The target is an archaeal MarR family transcriptional regulator.

Target sequence: MVLATQMLKENEYVDNLPPSALEVLSVLRREGPLTPKELFEKTELAPRTVRYALKVLLNYKLVKKVPNLQDLRQNFYVVLE

Starting minibinder sequence: SEDEALFRRLMRALSDYGRVKSVGARALYEILKRGAERYLSGEVRGFSPELRRAFRDRYREVEREFLRELRQ

Structure prediction before any mutation:
């Protein structure tokens, strides 16, 4: 039951995420922790679209953030395993 | 005051890294270590010797936790 519920939940969020959030999630999974600036450079998304996508991913608890000590105005975003 | 605000942000940042280290310890440790270097070296203006020492002590604690995680 728990495994089946967990698998269904994972498929459910994929269906409900905006395309921009799926793209950002895919890049983070492939490239590891990135800042919004790096995500803007690695995607074709506008900056406000990247920030919205990250907000969605945080709300779904698919990513966490830690401060970028080299630029405290930004965070690194990291995928939860 | 500005020094204290920066110090508080840095101390909170170190705690944040400690809380999420298990998610991706290798990559997170690398960005933590690189990011902390400037504050440990004394190159940051207005960062008093006392605050630098306090930051270094906390950084070493968090670093030990990362190294323990990576050893597993």
């Amino acid at each position: 039951m728990v495994l089946a519920t967990q698998m269904l939940k994972e498929n459910e969020y994929v269906d409900n995420l905006p395309p921009s959030a799926l793209e950002v999630l895919s890049v983070l999974r492939r490239e590891g922790p990135l800042t919004p600036k790096e995500l803007f450079e690695k995607t074709e998304l506008a900056p406000r679209t990247v920030r919205y996508a990250l907000k969605v991913l945080l709300n779904y608890k698919l990513v966490k953030k830690v401060p970028n000590l080299q630029d405290l105005r930004q965070n690194f975003y990291v995928v939860l395993e | 005051s500005e020094d204290e605000a920066l110090f508080r942000r840095l101390m909170r940042a170190l705690s944040d890294y400690g809380r999420v280290k298990s998610v991706g310890a290798r990559a997170l440790y690398e960005i933590l270590k690189r990011g902390a270097e400037r504050y440990l070296s004394g190159e940051v203006r207005g960062f008093s010797p006392e605050l630098r020492r306090a930051f270094r002590d906390r950084y070493r604690e968090v670093e030990r936790e990362f190294l323990r995680e990576l050893r597993q």

All structures and binding effects here are computed, and would need experiments to confirm them.

## Mutant 1: Val23 to Met, Gly35 to Trp

The binder's Val23, in the loop between helices 1 and 2, rests on target Val78 and Leu80, while its Gly35, in helix 2, grazes target Leu69 and Gln70. With Met and Trp in their places, predicted affinity falls sharply. No reliable pose emerges. Trp may be too bulky, but the two mutations cannot be separated.

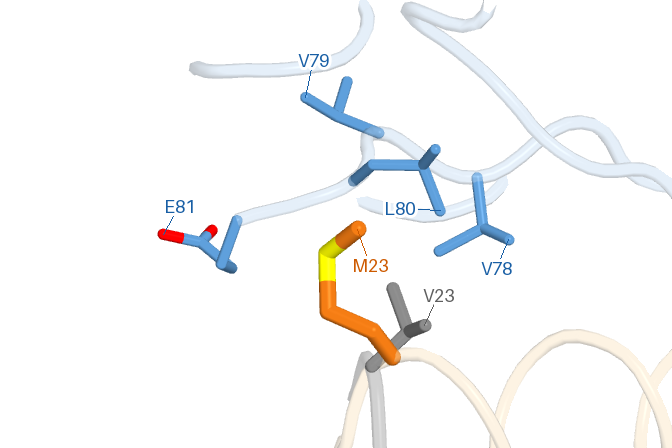
Val23 to Met overlaid on the parent's pose, with the old side chain gray, the new one orange, and target Val78 through Glu81 blue. Dashes in these pictures mark polar contacts in a single prediction; a bond that most other predictions lack is treated as absent in the text.

## Mutant 2: Gly35 to His

The binder's Gly35, next to target Leu69 and Gln70, now changes alone. Once it becomes His, the modelled interaction is severely undermined. His35 hydrogen-bonds to target Asn68 and lies against Leu69, Gln70 and Phe76. These added contacts do not explain the loss, though a side chain here may keep helix 2 from seating closely.

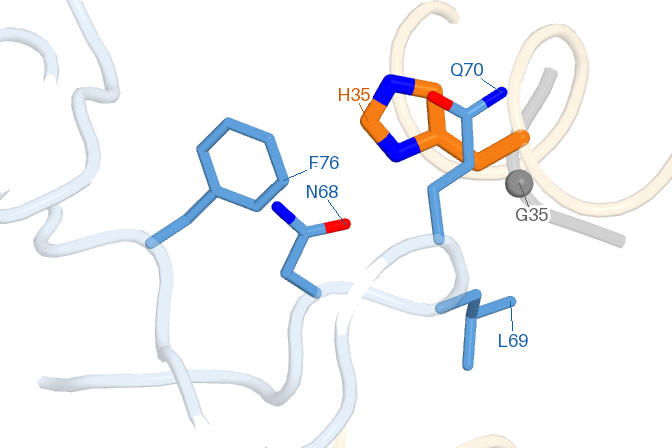
Gly35 to His, with target Asn68, Leu69, Gln70 and Phe76.

## Mutant 3: Val23 to Phe, Lys33 to Arg

The binder's Val23 touches target Val78 and Leu80, whereas its Lys33, in helix 2, has no lasting target contact. In this mutant, the binder's predicted hold is stronger, and it becomes the parent for further mutations.

Phe23 spreads across target Val63, Lys64, Val78, Val79 and Leu80 and forms a backbone hydrogen bond with Glu81. The binder's Leu28 also meets target Val66. Since Arg33 finds no steady partner, the likelier contributor is the aromatic ring, which covers more of the target's strands than Val can.

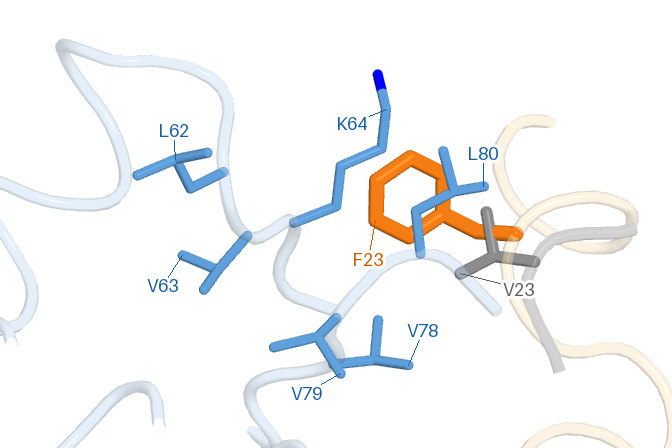
Val23 to Phe, with target Leu62 through Lys64 and Val78 through Leu80.

## Mutant 4: Phe23 to Asp

Asp replaces the binder ring that covers this largely nonpolar patch. The computed interaction loses much of its strength against the parent. Asp23 touches only target Glu81, hydrogen-bonding to its backbone while bringing two negative charges together. Lost packing and repulsion probably both contribute.

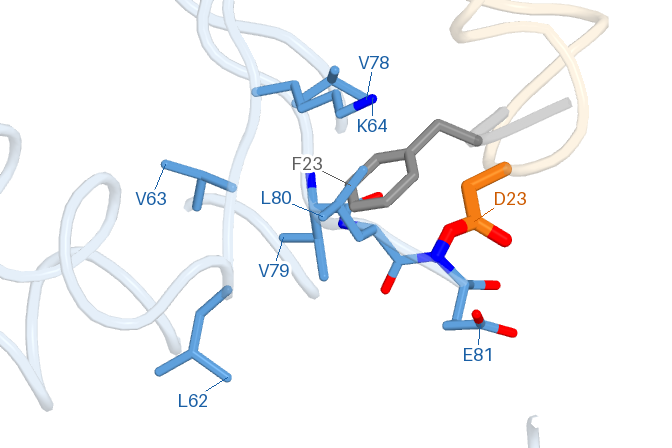
Phe23 to Asp, with target Leu62 through Lys64 and Val78 through Glu81.

## Mutant 5: Leu10 to Tyr, Ala36 to Met

The binder's Leu10, in helix 1, leans on target Leu72, and its Ala36, in helix 2, just reaches target Leu69. The pair of mutations appears to compromise predicted binding badly. The binder cannot be placed with confidence. Both side chains grow, so either could crowd this target loop.

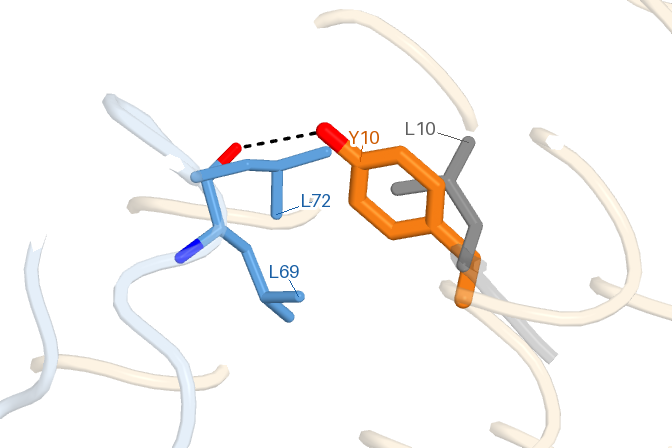
Leu10 to Tyr, with target Leu69 and Leu72.

## Mutant 6: Leu6 to Ile, Phe23 to Val

The binder's Leu6, in helix 1, brushes target Leu72, while its Phe23 covers the patch around target Val78. This mutant is predicted to bind worse. Ile6 keeps the same faint contact, but Val23 reaches only target Val78 and Leu80 and lacks the backbone bond to Glu81. The smaller footprint at position 23 is the likely cause.

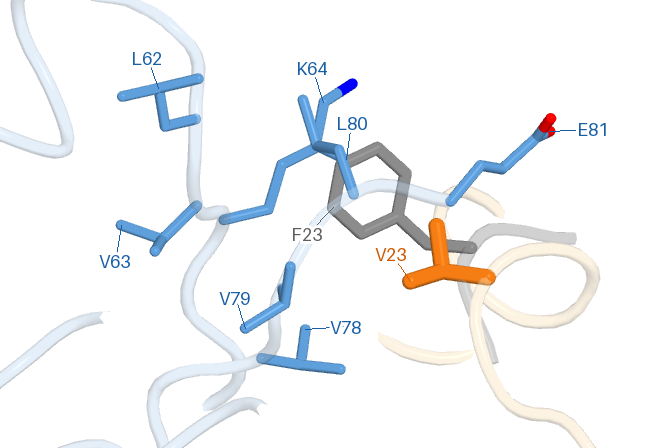
Phe23 to Val, with target Leu62 through Lys64 and Val78 through Glu81.

## Mutant 7: Leu32 to Ile, Ala36 to Phe

Leu32 and Ala36, both in the binder's helix 2, lightly touch target Leu69. With Ile and Phe there, computed affinity drops steeply. There is no dependable pose to inspect. As in mutant 5, position 36 is enlarged, which suggests limited room, although neither mutant tests that change alone.

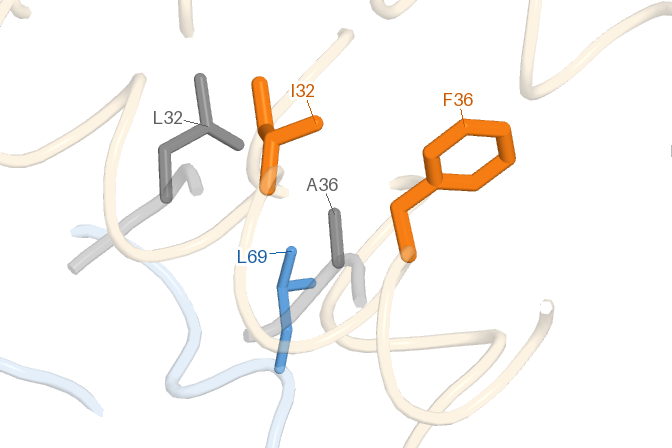
Leu32 to Ile and Ala36 to Phe overlaid on the parent's pose, with target Leu69.

## Mutant 8: Ala25 to Ile, Ile31 to Arg

In the binder's helix 2, Ala25 has no regular target partner and Ile31 sits against target Phe76. Once both mutations are made, the modelled interaction is strengthened, and this mutant becomes the parent.

Arg31 still touches target Phe76, and adds a salt bridge to Glu38 and a hydrogen bond to the Pro33 backbone. Arginine suits such a site because its hydrocarbon stem can lie on a ring while its charged tip reaches an acid. It probably drives the gain, as Ile25 makes no steady contact.

The binder's loop also adjusts, with backbone hydrogen bonds joining Lys21 to target Glu81 and Phe23 to target Val79. Phe23 trades its packing against target Lys64 and Val78 for Glu81.

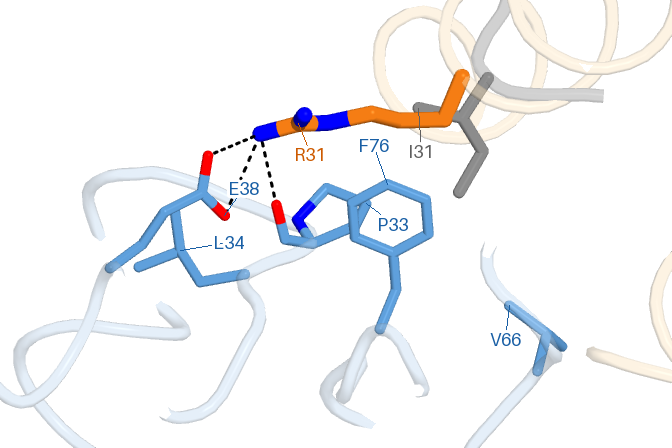
Ile31 to Arg, with target Pro33, Leu34, Glu38, Val66 and Phe76.

## Mutant 9: Arg31 to Trp

The binder's Arg31 engages target Pro33, Glu38 and Phe76. Replacing it with Trp appears to impair predicted binding greatly. No trustworthy pose results. Trp cannot form the salt bridge, but neither could Ile, which did allow a pose, so the rigid, bulky ring probably fits poorly as well.

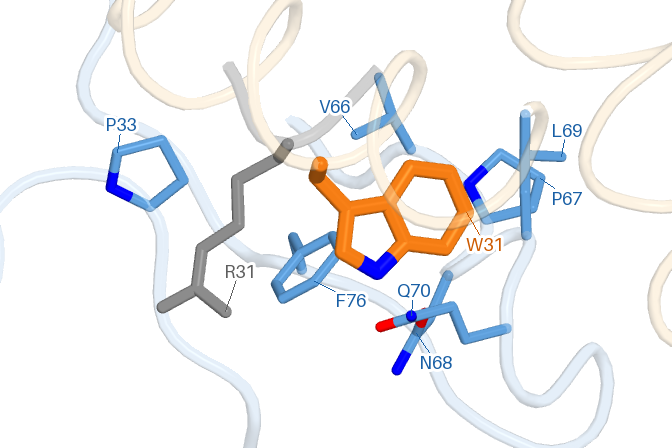
Arg31 to Trp overlaid on the parent's pose, with target Pro33, Val66 through Gln70, and Phe76.

## Mutant 10: Tyr17 to Glu, Leu28 to Ala

The binder's Tyr17, in helix 1, lies on target Val66 and Pro67 and hydrogen-bonds to the latter's backbone. Its Leu28, in helix 2, touches target Pro33. This mutant is expected to bind far worse, and its placement is uncertain. Both mutations remove nonpolar surface, and Glu would put a charge against nonpolar residues, so either could be responsible.

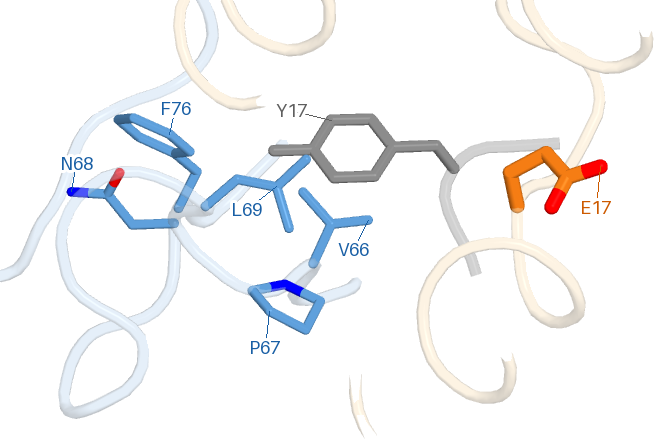
Tyr17 to Glu overlaid on the parent's pose, with target Val66 through Leu69 and Phe76.

## Mutant 11: Val20 to Trp, Lys21 to His

In the binder's loop, Val20 skims target Lys64, Val66, Val78 and Leu80, and Lys21 shares a backbone bond with target Glu81. In this mutant, the predicted hold is much weaker. Trp20 presses on target Lys64, Val78 and Val79, but the backbone bonds from binder positions 21 and 23 disappear. Accommodating the large ring may pull the loop out of alignment, though His21 could also contribute.

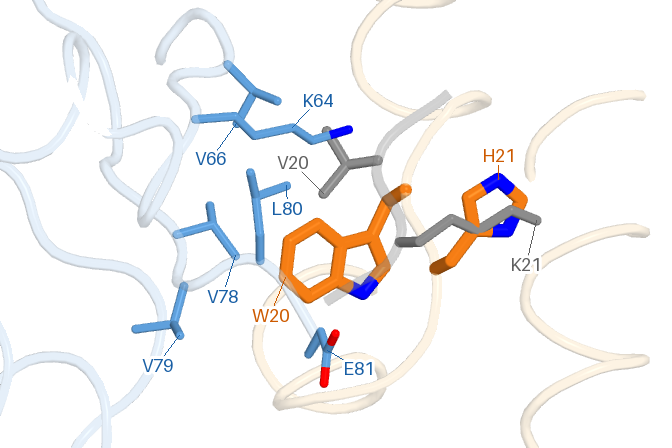
Val20 to Trp and Lys21 to His, with target Lys64, Val66 and Val78 through Glu81.

## Mutant 12: Ser22 to Val

Ser22, in the same binder loop, makes only glancing contact with target Val78 through Glu81. With Val there, the computed interaction gains strength over the parent, and the mutation is carried forward.

Val22 nestles against target Val78 and Leu80, the pair that binder Val23 originally touched. The binder's Asp16 and Tyr17 gain backbone hydrogen bonds to target Lys64, although Tyr17 stops packing against target Pro67. A small hydrophobic side chain plausibly matches this surface better than a hydroxyl does.

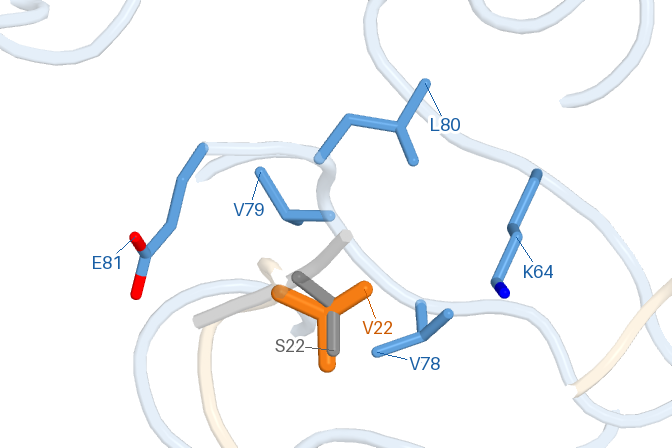
Ser22 to Val, with target Lys64 and Val78 through Glu81.

## Mutant 13: Phe23 to Gly, Arg38 to Tyr

The binder's Phe23 now contacts target Arg29, Val79, Leu80 and Glu81, while its Arg38, in helix 2, grazes target Leu69 and Gln70. This mutant's predicted affinity decreases. Gly23 keeps the backbone bond to target Val79 but none of the packing, and Tyr38 settles on target Gln70. Losing the ring at 23 probably outweighs that new contact.

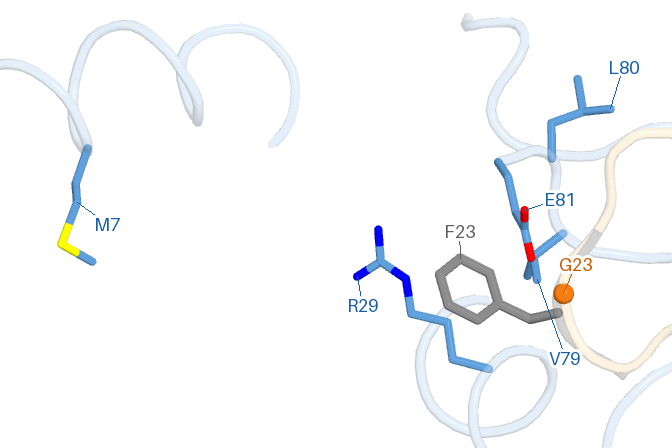
Phe23 to Gly, with target Met7, Arg29 and Val79 through Glu81.

## Mutant 14: Arg34 to Lys

Arg34, in the binder's helix 2, only brushes target Gln70. Once it becomes Lys, the modelled interaction is roughly preserved, and the parent is retained. Lys keeps the charge and the faint contact, so little seems to be at stake.

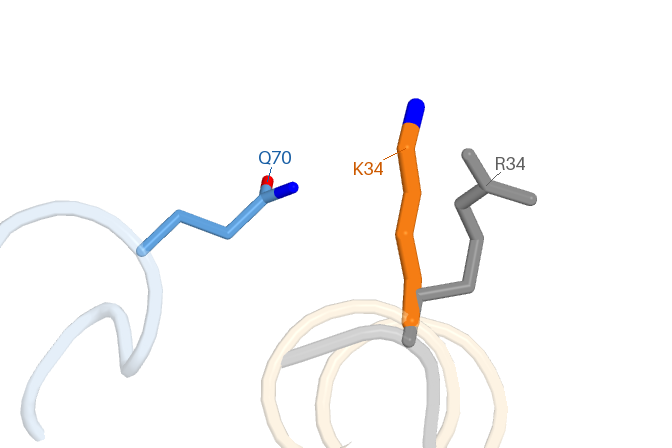
Arg34 to Lys, with target Gln70.

## Mutant 15: Arg19 to Tyr

The binder's loop residue Arg19 touches target Lys64 and Leu80, and its backbone hydrogen-bonds to Lys64. In the Tyr mutant, the predicted hold is essentially unchanged, so the parent stays. Tyr19 gives up packing against target Lys64 but keeps the Leu80 contact and the backbone bond, neither of which seems to require arginine.

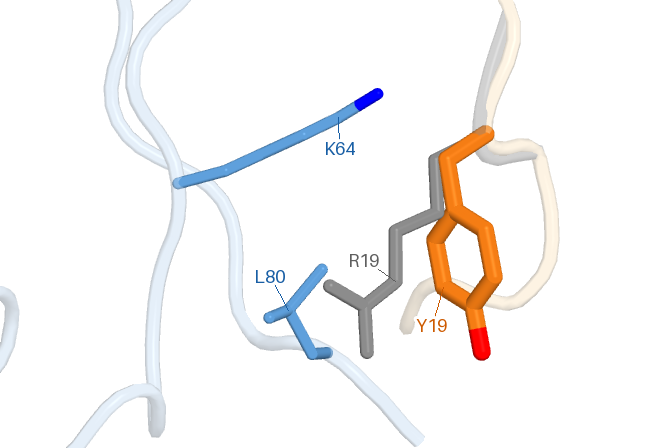
Arg19 to Tyr, with target Lys64 and Leu80.

## Mutant 16: Phe23 to Gln, Gly35 to Ala

The binder's Phe23 spans target Arg29 and Val79 through Glu81, and its Gly35 lies by target Leu69 and Gln70. This mutant's computed interaction loses a great deal of strength against the parent. Gln23 holds on to target Val79 alone, while Ala35 presses against target Leu69 and Gln70. Given mutant 2, even a methyl group may be too much at 35, but the missing Phe could share the blame.

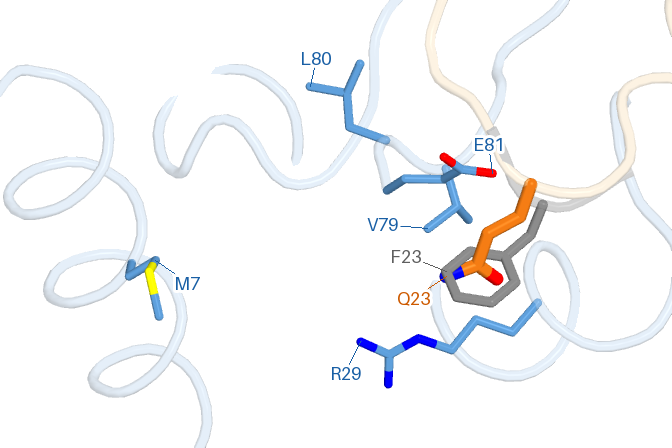
Phe23 to Gln, with target Met7, Arg29 and Val79 through Glu81.

## Mutant 17: Leu6 to Gln

The binder's Leu6 scarcely reaches target Leu72. The Gln mutant is predicted to bind about as well, and is not kept. Gln6 is equally marginal, which suggests a tolerant edge position. New contacts from binder Asp16 to target Pro67 and from binder Gly18 to target Lys64 bring no evident benefit.

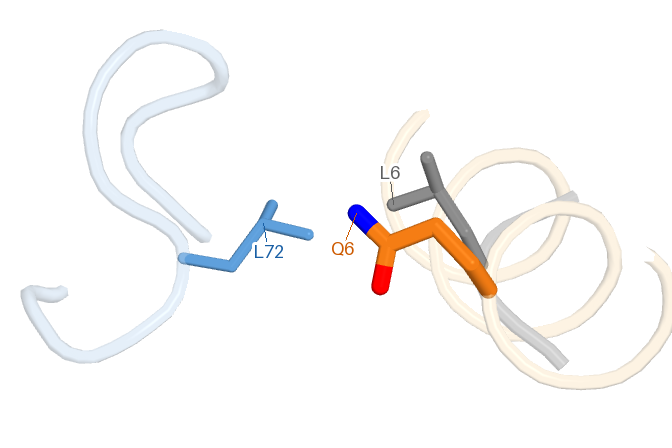
Leu6 to Gln, with target Leu72.

## Mutant 18: Arg34 to Gln

This mutation removes the charge from binder position 34, where Arg lightly touches target Gln70. It appears to be about neutral for predicted binding, and the parent stands. Gln34 makes the same slight contact, so the charge seems dispensable.

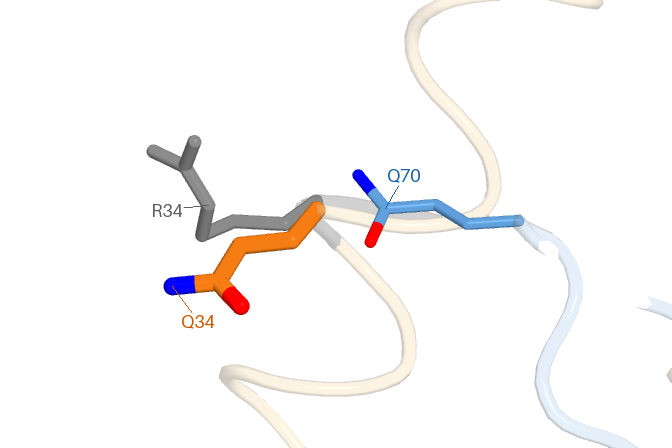
Arg34 to Gln, with target Gln70.

## What the predictions favor

The best design is mutant 12, predicted to bind far better than the start and with a confidently modelled interface. It carries Ser22 to Val, Val23 to Phe, Ala25 to Ile, Ile31 to Arg and Lys33 to Arg.

Final sequence: SEDEALFRRLMRALSDYGRVKVFGIRALYERLRRGAERYLSGEVRGFSPELRRAFRDRYREVEREFLRELRQ

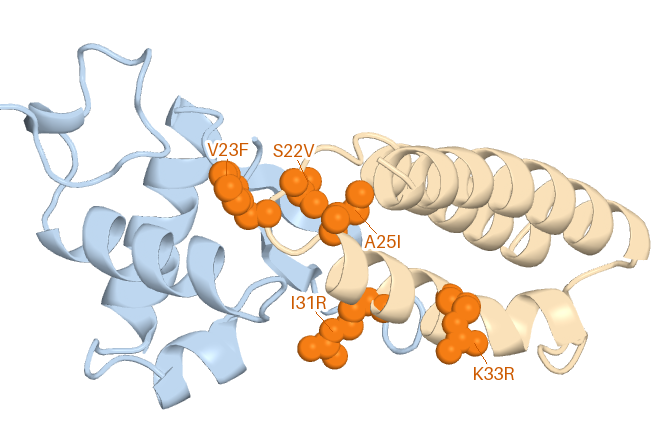
The final complex, with the target pale blue, the binder pale orange, and side chains that differ from the start as orange spheres.

The predictions favor a binder loop whose backbone pairs with target Val79 and Glu81. That loop does best with a small hydrophobic residue at 22, facing target Val78 and Leu80, and a broad aromatic Phe at 23. At binder position 31, Arg is favored, serving both target Phe76 and Glu38.

The binder's Leu10, Tyr17 and Leu28 supply nonpolar contact with target Leu72, Val66 and Pro33, respectively, and seem worth keeping, though each is changed only alongside another mutation. Binder positions 6, 19 and 34 tolerate the single substitutions tried.

On the binder, the predictions argue against Asp or other small or polar residues at 23, Trp at 31, and adding a side chain to Gly35. With less certainty, they also disfavor bulk at 20 and 36, where a light contact may mean there is little room to spare.